# Mutating a minibinder against a Fastidiosibacteraceae protein

The target is a dihydroneopterin aldolase/epimerase domain-containing protein from Fastidiosibacteraceae: MYKLKLTEVILDVYLGVYDFEQEQLQQVKLDLIISYHKAPVGCVSDDLNETICYASINELLLKTARQKRYQLIEHLAQSLLDVLKEMLEAYKVDIYLELHKKPPLDNVALASFCVEYVCAR

The starting design is a 66-residue minibinder: DPASRRMRRLLRRFERLIDRGRLSEAIDVFLEMLEHRDEWTPEHRRRMKRAFARLHQRAAARAARR

The predicted pose of the binder on its target:
Amino acid sequence: MYKLKLTEVILDVYLGVYDFEQEQLQQVKLDLIISYHKAPVGCVSDDLNETICYASINELLLKTARQKRYQLIEHLAQSLLDVLKEMLEAYKVDIYLELHKKPPLDNVALASFCVEYVCAR
Amino acid sequence: DPASRRMRRLLRRFERLIDRGRLSEAIDVFLEMLEHRDEWTPEHRRRMKRAFARLHQRAAARAARR
């Protein structure tokens, strides 16, 4: 079982349905797991061919989060999943991500949304 | 047609930026191409897959040098 993880990626986003949420950035934290269907080539040969680089993934996540204003956490999550699916199409991987935010509810510490893509074998 | 020419232009720019190691700008172009993904052909997808393979390889090599 082979996984690439990015943990607690900080995204600065405009997220929410209220005007104040659309006027100031908030931090949303992302956990990402990419699960390989077979051993990556780099496990066997220390070869950069066919590698997946976490720097490229990080850059894509940051830019997608900043590309527009979002109302719903599920739409942000799906948008991030969609761009990852396109970037990683050739790699036969499953993608799992969680987003965590402080909702505008005084009595709730954290709201989270999770999405998964399972690549067909 | 104009949509096809726009896509070819974007894809050539994406490939060039990757080959020059300009990761941040290459991602910007990819996000622009995504705005028109309903116009993608199998040829566009094939070229993009190859370009992403090079992008990941080059980005990993640059990170290793630091």
């Amino acid at each position: 079982m082979y996984k690439l993880k990015l943990t607690e990626v900080i995204l600065d986003v405009y997220l929410g349905v209220y005007d104040f949420e659309q006027e100031q950035l908030q931090q949303v934290k992302l956990d990402l797991i990419i699960s390989y269907h077979k051993a990556p080539v780099g496990c066997v040969s220390d070869d950069l061919n066919e590698t997946i680089c976490y720097a490229s993934i990080n850059e894509l996540l940051l830019k997608t989060a900043r590309q527009k204003r979002y109302q719903l956490i599920e739409h942000l999550a799906q948008s991030l999943l969609d761009v990852l699916k396109e970037m990683l199409e050739a790699y036969k991987v499953d993608i799992y991500l969680e987003l965590h935010k402080k909702p505008p509810l005084d009595n709730v510490a954290l709201a989270s949304f999770c999405v998964e893509y399972v690549c067909a074998r | 047609d104009p949509a096809s020419r726009r896509m070819r232009r974007l894809l050539r720019r994406f490939e060039r930026l990757i080959d020059r190691g300009r990761l941040s700008e290459a991602i910007d172009v990819f996000l622009e191409m995504l705005e028109h993904r309903d116009e993608w052909t199998p040829e566009h997808r094939r070229r993009m897959k190859r370009a992403f393979a090079r992008l990941h390889q080059r980005a990993a090599a640059r990170a290793a040098r630091r």

The site spans a target loop, L48 to C53, and two helical stretches, S56 to Q67 and D82 to Y91. It mixes nonpolar side chains (L60, V83, M87) with charged ones (E59, K63, E86, E89). The binder's helix 2 lies against both helical stretches, while its helix 3 runs from target E89 toward the loop.

All structures and effects on binding described here are computed, and none is measured in an experiment. Each step starts from the best design so far.

## The facing surfaces of helices 2 and 3

What does A59→S do near the end of the binder's helix 3?

Predicted affinity holds steady. Serine adds a hydroxyl but stays small, and it rests against target C53 as alanine does. Nearby, binder Q57 trades its contact with target L48 for a hydrogen bond to target N49. The mutation is not kept.

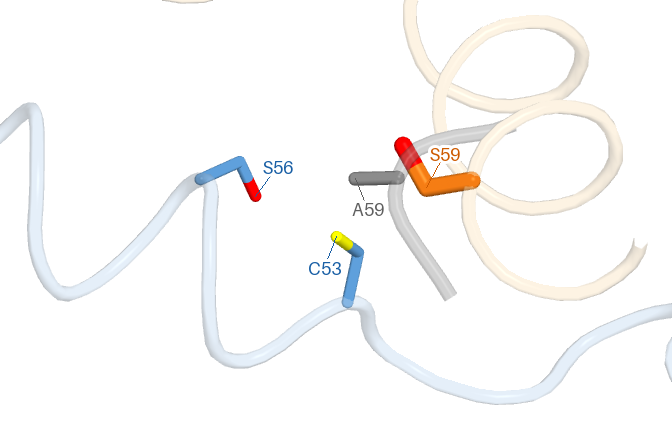
A59→S beside target C53 and S56, with the old side chain in gray, the new one in orange and target residues in blue. Throughout, dashed lines are the polar contacts of just the one model drawn; the description keeps to bonds found in a majority of the models.

How does the binder fare with F30→H in helix 2?

Predicted affinity falls, so phenylalanine stays. Its ring lies against target L60 and E86, whereas histidine only grazes those two and V83. Binder L23 also loses contact with target S56 and E59. A smaller, more polar ring is probably a poorer cover for the nonpolar surface around target L60.

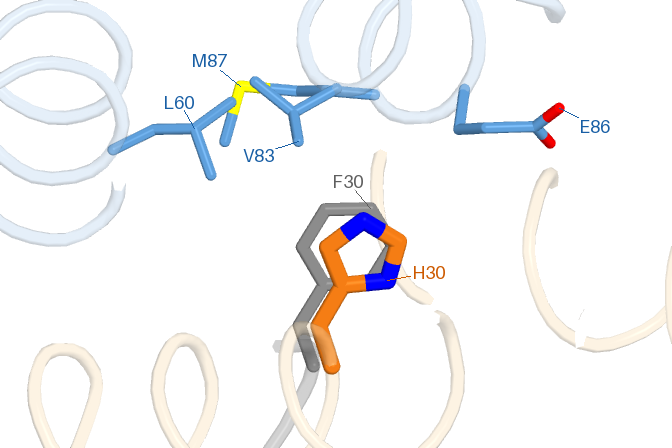
F30→H with target L60, V83, E86 and M87.

What happens with S24→K, earlier in the same helix?

The variant is about level by the score and is set aside. Serine hydrogen-bonds to target E59 and K63. Lysine gives up both bonds and leans on E59, without the salt bridge their opposite charges might suggest. The serine's bonds therefore seem replaceable.

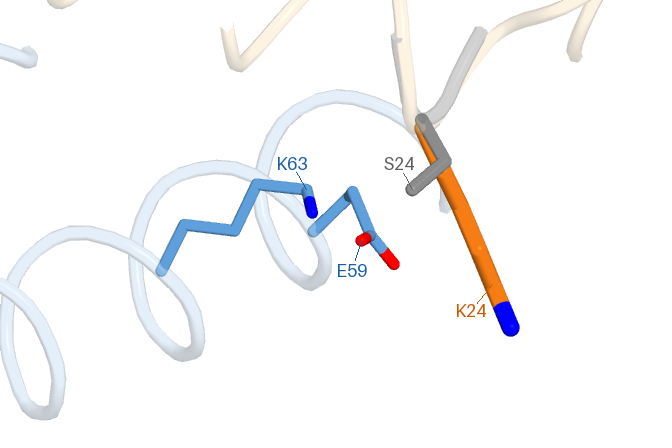
S24→K with target E59 and K63.

What comes of pairing two binder mutations as F30→H/A59→Y?

The pair is predicted to destabilize the complex and is dropped. Tyrosine reaches beyond target C53 to A55, S56 and E59, but binder H30 again makes only glancing contact. Since F30→H is also unfavorable alone, it is the likely cause, and the tyrosine's wider footprint does not make up for it.

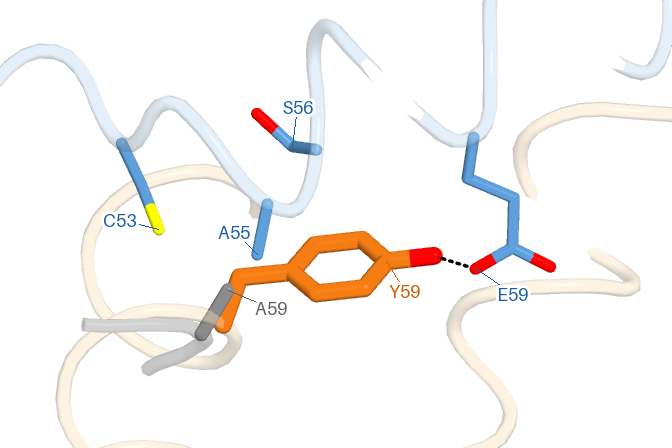
A59→Y with target C53, A55, S56 and E59.

Does I27→L, a swap between isomers in the binder's helix 2, make a difference?

Yes, predicted affinity rises, and this becomes the best design so far. Both side chains sit against target E59, L60 and K63, so the partners alone do not explain the gain. Leucine branches farther from the backbone and may let the helix settle more comfortably. Consistent with a small shift, binder S24 gains a backbone hydrogen bond with target K63, while binder L23 leaves target S56 and E59.

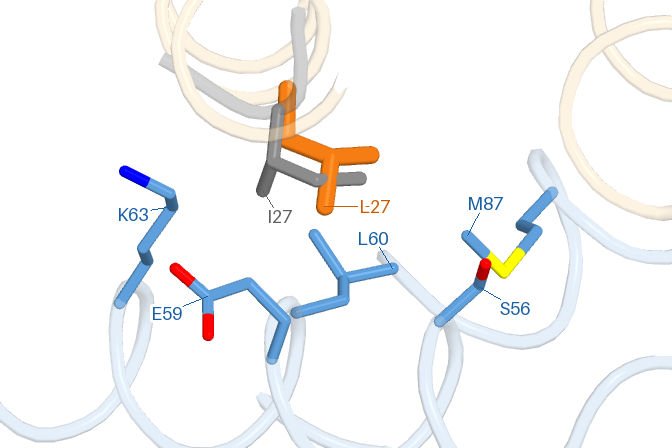
I27→L among target S56, E59, L60, K63 and M87.

What follows from L27→N at that same position?

This mutation is expected to reduce affinity sharply, and leucine is retained. No reliable bound arrangement emerges for the variant, so its contacts cannot be described. Asparagine is close to leucine in shape, but its amide needs hydrogen-bond partners. Burying it against target L60 and the carbon chains of target E59 and K63 is plausibly costly.

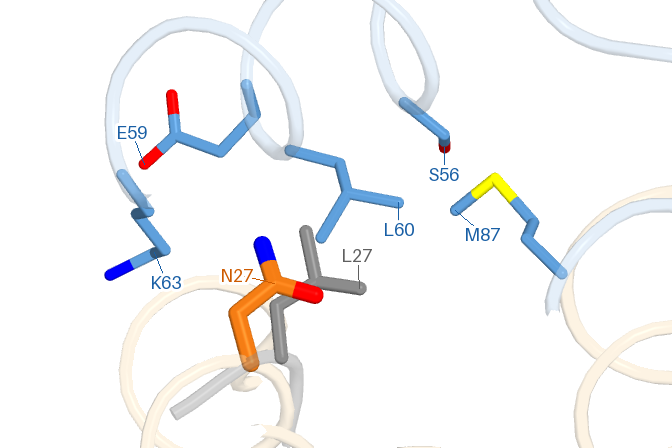
L27→N, superimposed on the earlier design's pose, with target S56, E59, L60, K63 and M87.

## Helix 3, between the target's loop and E89

How does Q57→L/A61→M play out toward the binder's C-terminus?

Predicted affinity is essentially unchanged, and neither mutation is carried forward. Leucine touches target L48 as glutamine does, and methionine, like alanine, only brushes it. The added nonpolar surface finds no new partner at this edge of the site.

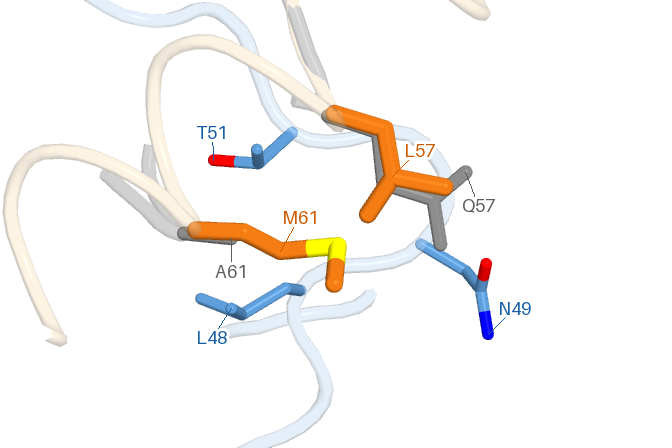
Q57→L/A61→M near target L48, N49 and T51.

And K49→R/A53→V, farther back along helix 3?

Together they are predicted to stabilize the complex, and both join L27 in the best design so far. Arginine keeps lysine's contacts with target E89 and A90 and adds a salt bridge to E89. Valine settles against target Y91, which alanine scarcely reaches. Elsewhere, binder R37 gains a salt bridge to target D82. Charge pairing and fuller packing could both contribute, but this step cannot separate the two mutations.

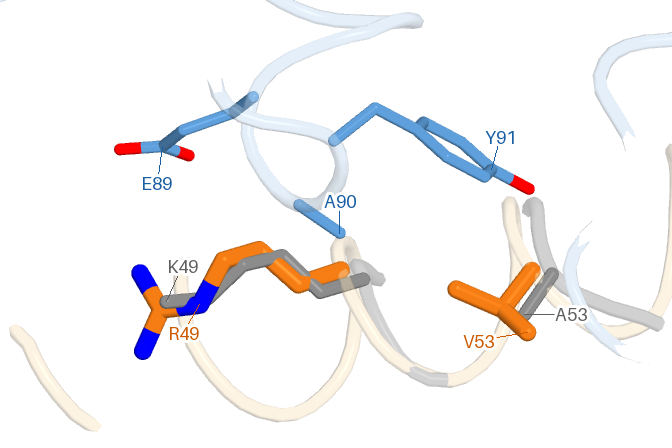
K49→R/A53→V with target E89, A90 and Y91.

What is the effect of exchanging one ring for another with H56→F?

The variant is inferior by the score, so the binder keeps H56. Histidine lies against target I52, M87 and Y91 and hydrogen-bonds to the backbone of target C53. Phenylalanine touches more of the target, adding T51 and L88, but cannot form that bond. The polar link to the loop appears to be worth more than the extra packing.

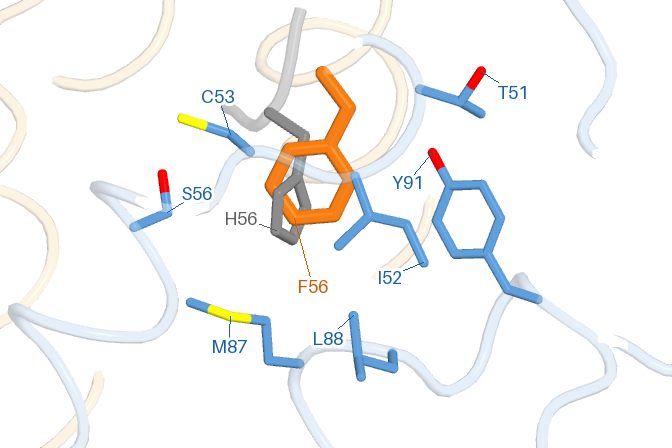
H56→F with target T51, I52, C53, S56, M87, L88 and Y91.

## Helix 2 and its neighbors

Where does L27→F/R37→N, with both mutations in helix 2, leave the binder?

Predicted affinity falls, and the pair is discarded. Phenylalanine keeps leucine's partners and extends to target S56 and M87. Asparagine loses arginine's salt bridges to target D82 and E86 and finds no lasting contact. The lost charge pairs, crowding by the larger ring, or both could be responsible.

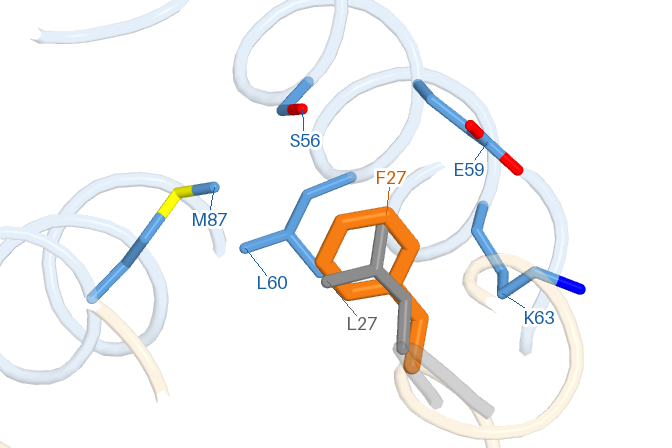
L27→F among target S56, E59, L60, K63 and M87.

What about D28→H/W40→R, in the binder's helix 2 and the loop after it?

This combination is predicted to destabilize the complex severely and is not kept. Histidine still touches target K63 but lacks aspartate's salt bridge to it, and binder S24 and L27 also lose contacts with that lysine. Arginine replaces tryptophan's packing against target E86 with a salt bridge, while binder R37 loses its bridge to target D82. A loosened hold around K63 is one plausible cause, and removal of the broad tryptophan ring is another.

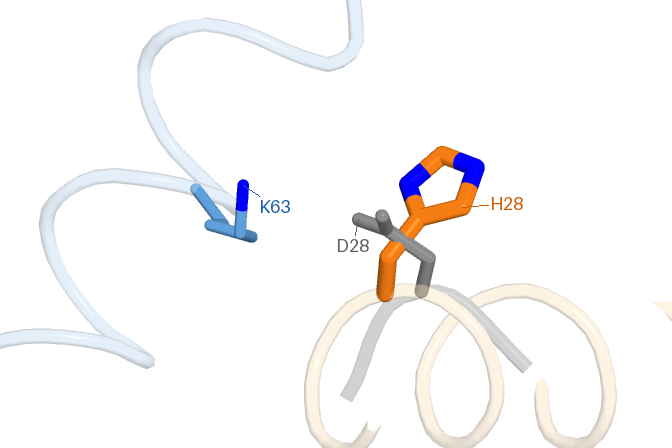
D28→H beside target K63.

How does the binder respond to L27→V/A60→I, one mutation in each contacting helix?

Predicted affinity falls steeply, so the best design so far stands. Valine meets the same target residues as leucine, and isoleucine spreads from target L48 to T51 and C53. However, binder F30 comes away from target V83, binder L31 leaves target L60, and the backbone hydrogen bond between binder S24 and target K63 disappears. Valine may fill its space poorly, or isoleucine may push the binder out of position; neither is tested alone.

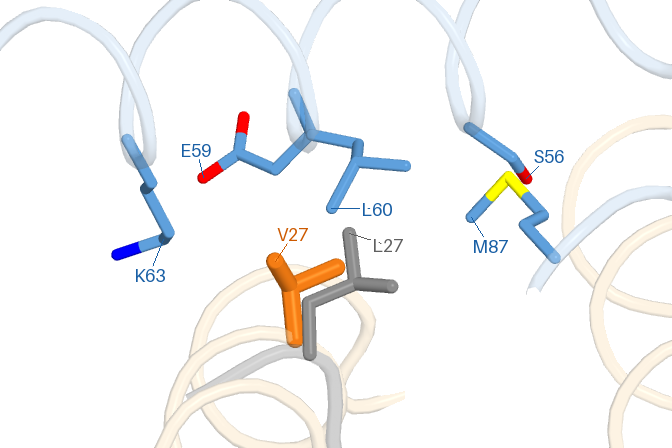
L27→V among target S56, E59, L60, K63 and M87.

Does E39→D, at the end of the binder's helix 2, change anything?

It is expected to leave affinity about where it is, and it is not adopted. Neither acidic side chain holds a persistent contact with the target, and the charge is the same. Binder L34 and A60 lose contact with target V83 and L48, respectively, at no evident cost.

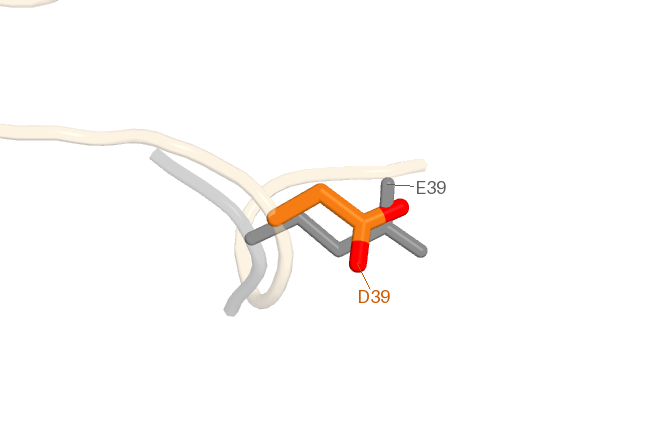
E39→D, with no target residue near enough to be drawn.

## Around target V83, E86 and M87

What does F52→M do in the binder's helix 3?

The two designs are comparable by the score, and F52 remains. Methionine rests on target M87 just as phenylalanine does. Neighboring contacts rearrange, with binder F30 moving from target V83 to M87 and binder L31 picking up V83. A long, flexible nonpolar chain can apparently stand in for the ring.

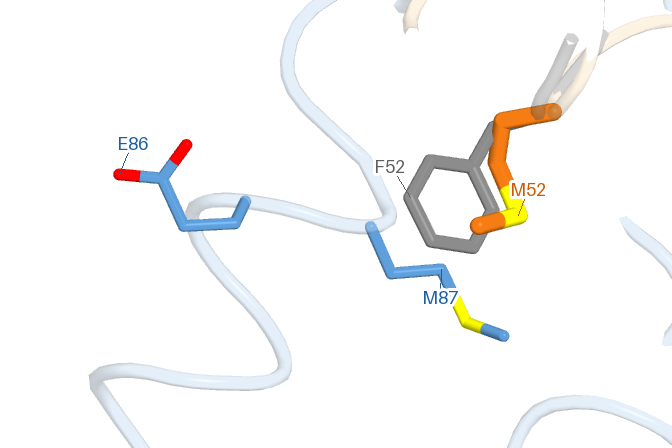
F52→M with target E86 and M87.

And F52→I at the same binder position?

Isoleucine is expected to reduce affinity and is passed over. It too touches target M87, and binder F30 and L31 shift much as they do with methionine. Here, though, binder R49 loses its packing against target E89, and binder V53 parts from target Y91. A shorter side chain that branches next to the backbone may seat this part of helix 3 less well.

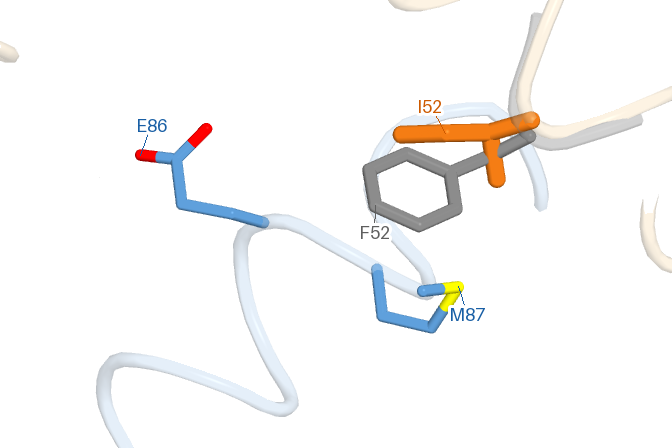
F52→I with target E86 and M87.

What results from L34→R in the binder's helix 2?

The mutation is expected to enhance affinity and is carried forward. Arginine preserves leucine's contact with target V83, and it also lies along target E86 and forms a salt bridge with it. Its carbon chain probably does the leucine's job while its charged tip suits the acidic surroundings. The predicted gain comes even though binder R37 and R45 lose their salt bridges to target D82 and E86, respectively.

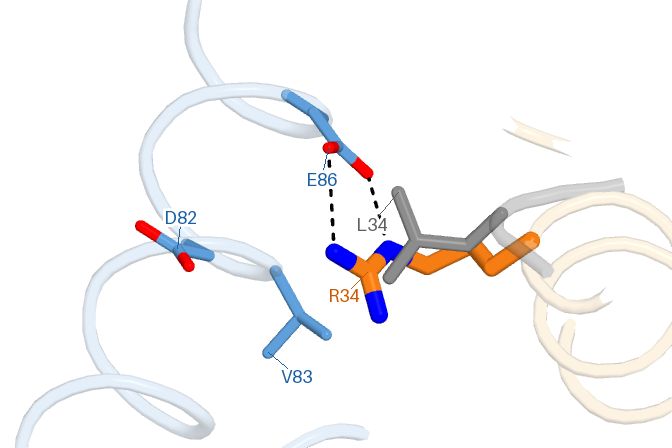
L34→R with target D82, V83 and E86.

## The interface as a whole

The best design overall carries I27→L/L34→R/K49→R/A53→V and is far superior to the start by the score.

Its sequence is: DPASRRMRRLLRRFERLIDRGRLSEALDVFLEMREHRDEWTPEHRRRMRRAFVRLHQRAAARAARR

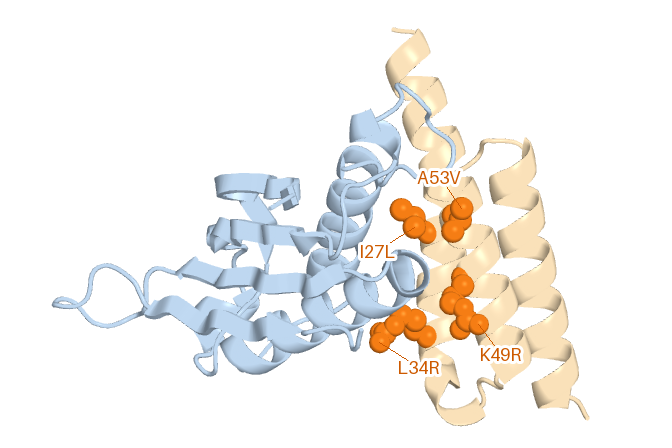
The whole final complex, with the target in pale blue, the binder in pale orange and the side chains that differ from the start as orange spheres.

What does this target want from a binder?

The predictions favor a well-fitted nonpolar center over target L60 and M87, supplied by binder L27, F30, L31 and F52. Leucine fares best of the residues tried at position 27, although phenylalanine and valine appear there only alongside other mutations. Position 30 prefers phenylalanine to histidine, and position 52 accepts phenylalanine or methionine more readily than isoleucine.

Around that center, they favor complementary charges: binder R34 and R37 facing target E86, binder R49 facing target E89, and binder D28 facing target K63. Of these, only R34 has its benefit isolated. R49 shares its gain with binder V53, a compact nonpolar contact for target Y91. Toward the loop, the favored residue at binder position 56 is histidine, which both packs and hydrogen-bonds to the backbone of target C53.

The predictions argue against polar side chains at binder positions 27 and 30, and against replacing D28 and W40 together. They also give little reason to add bulk merely to touch more of the target, since several variants with wider contacts have lower predicted affinity. The mutations they favor keep a position's existing packing while refining its shape or adding a matching charge.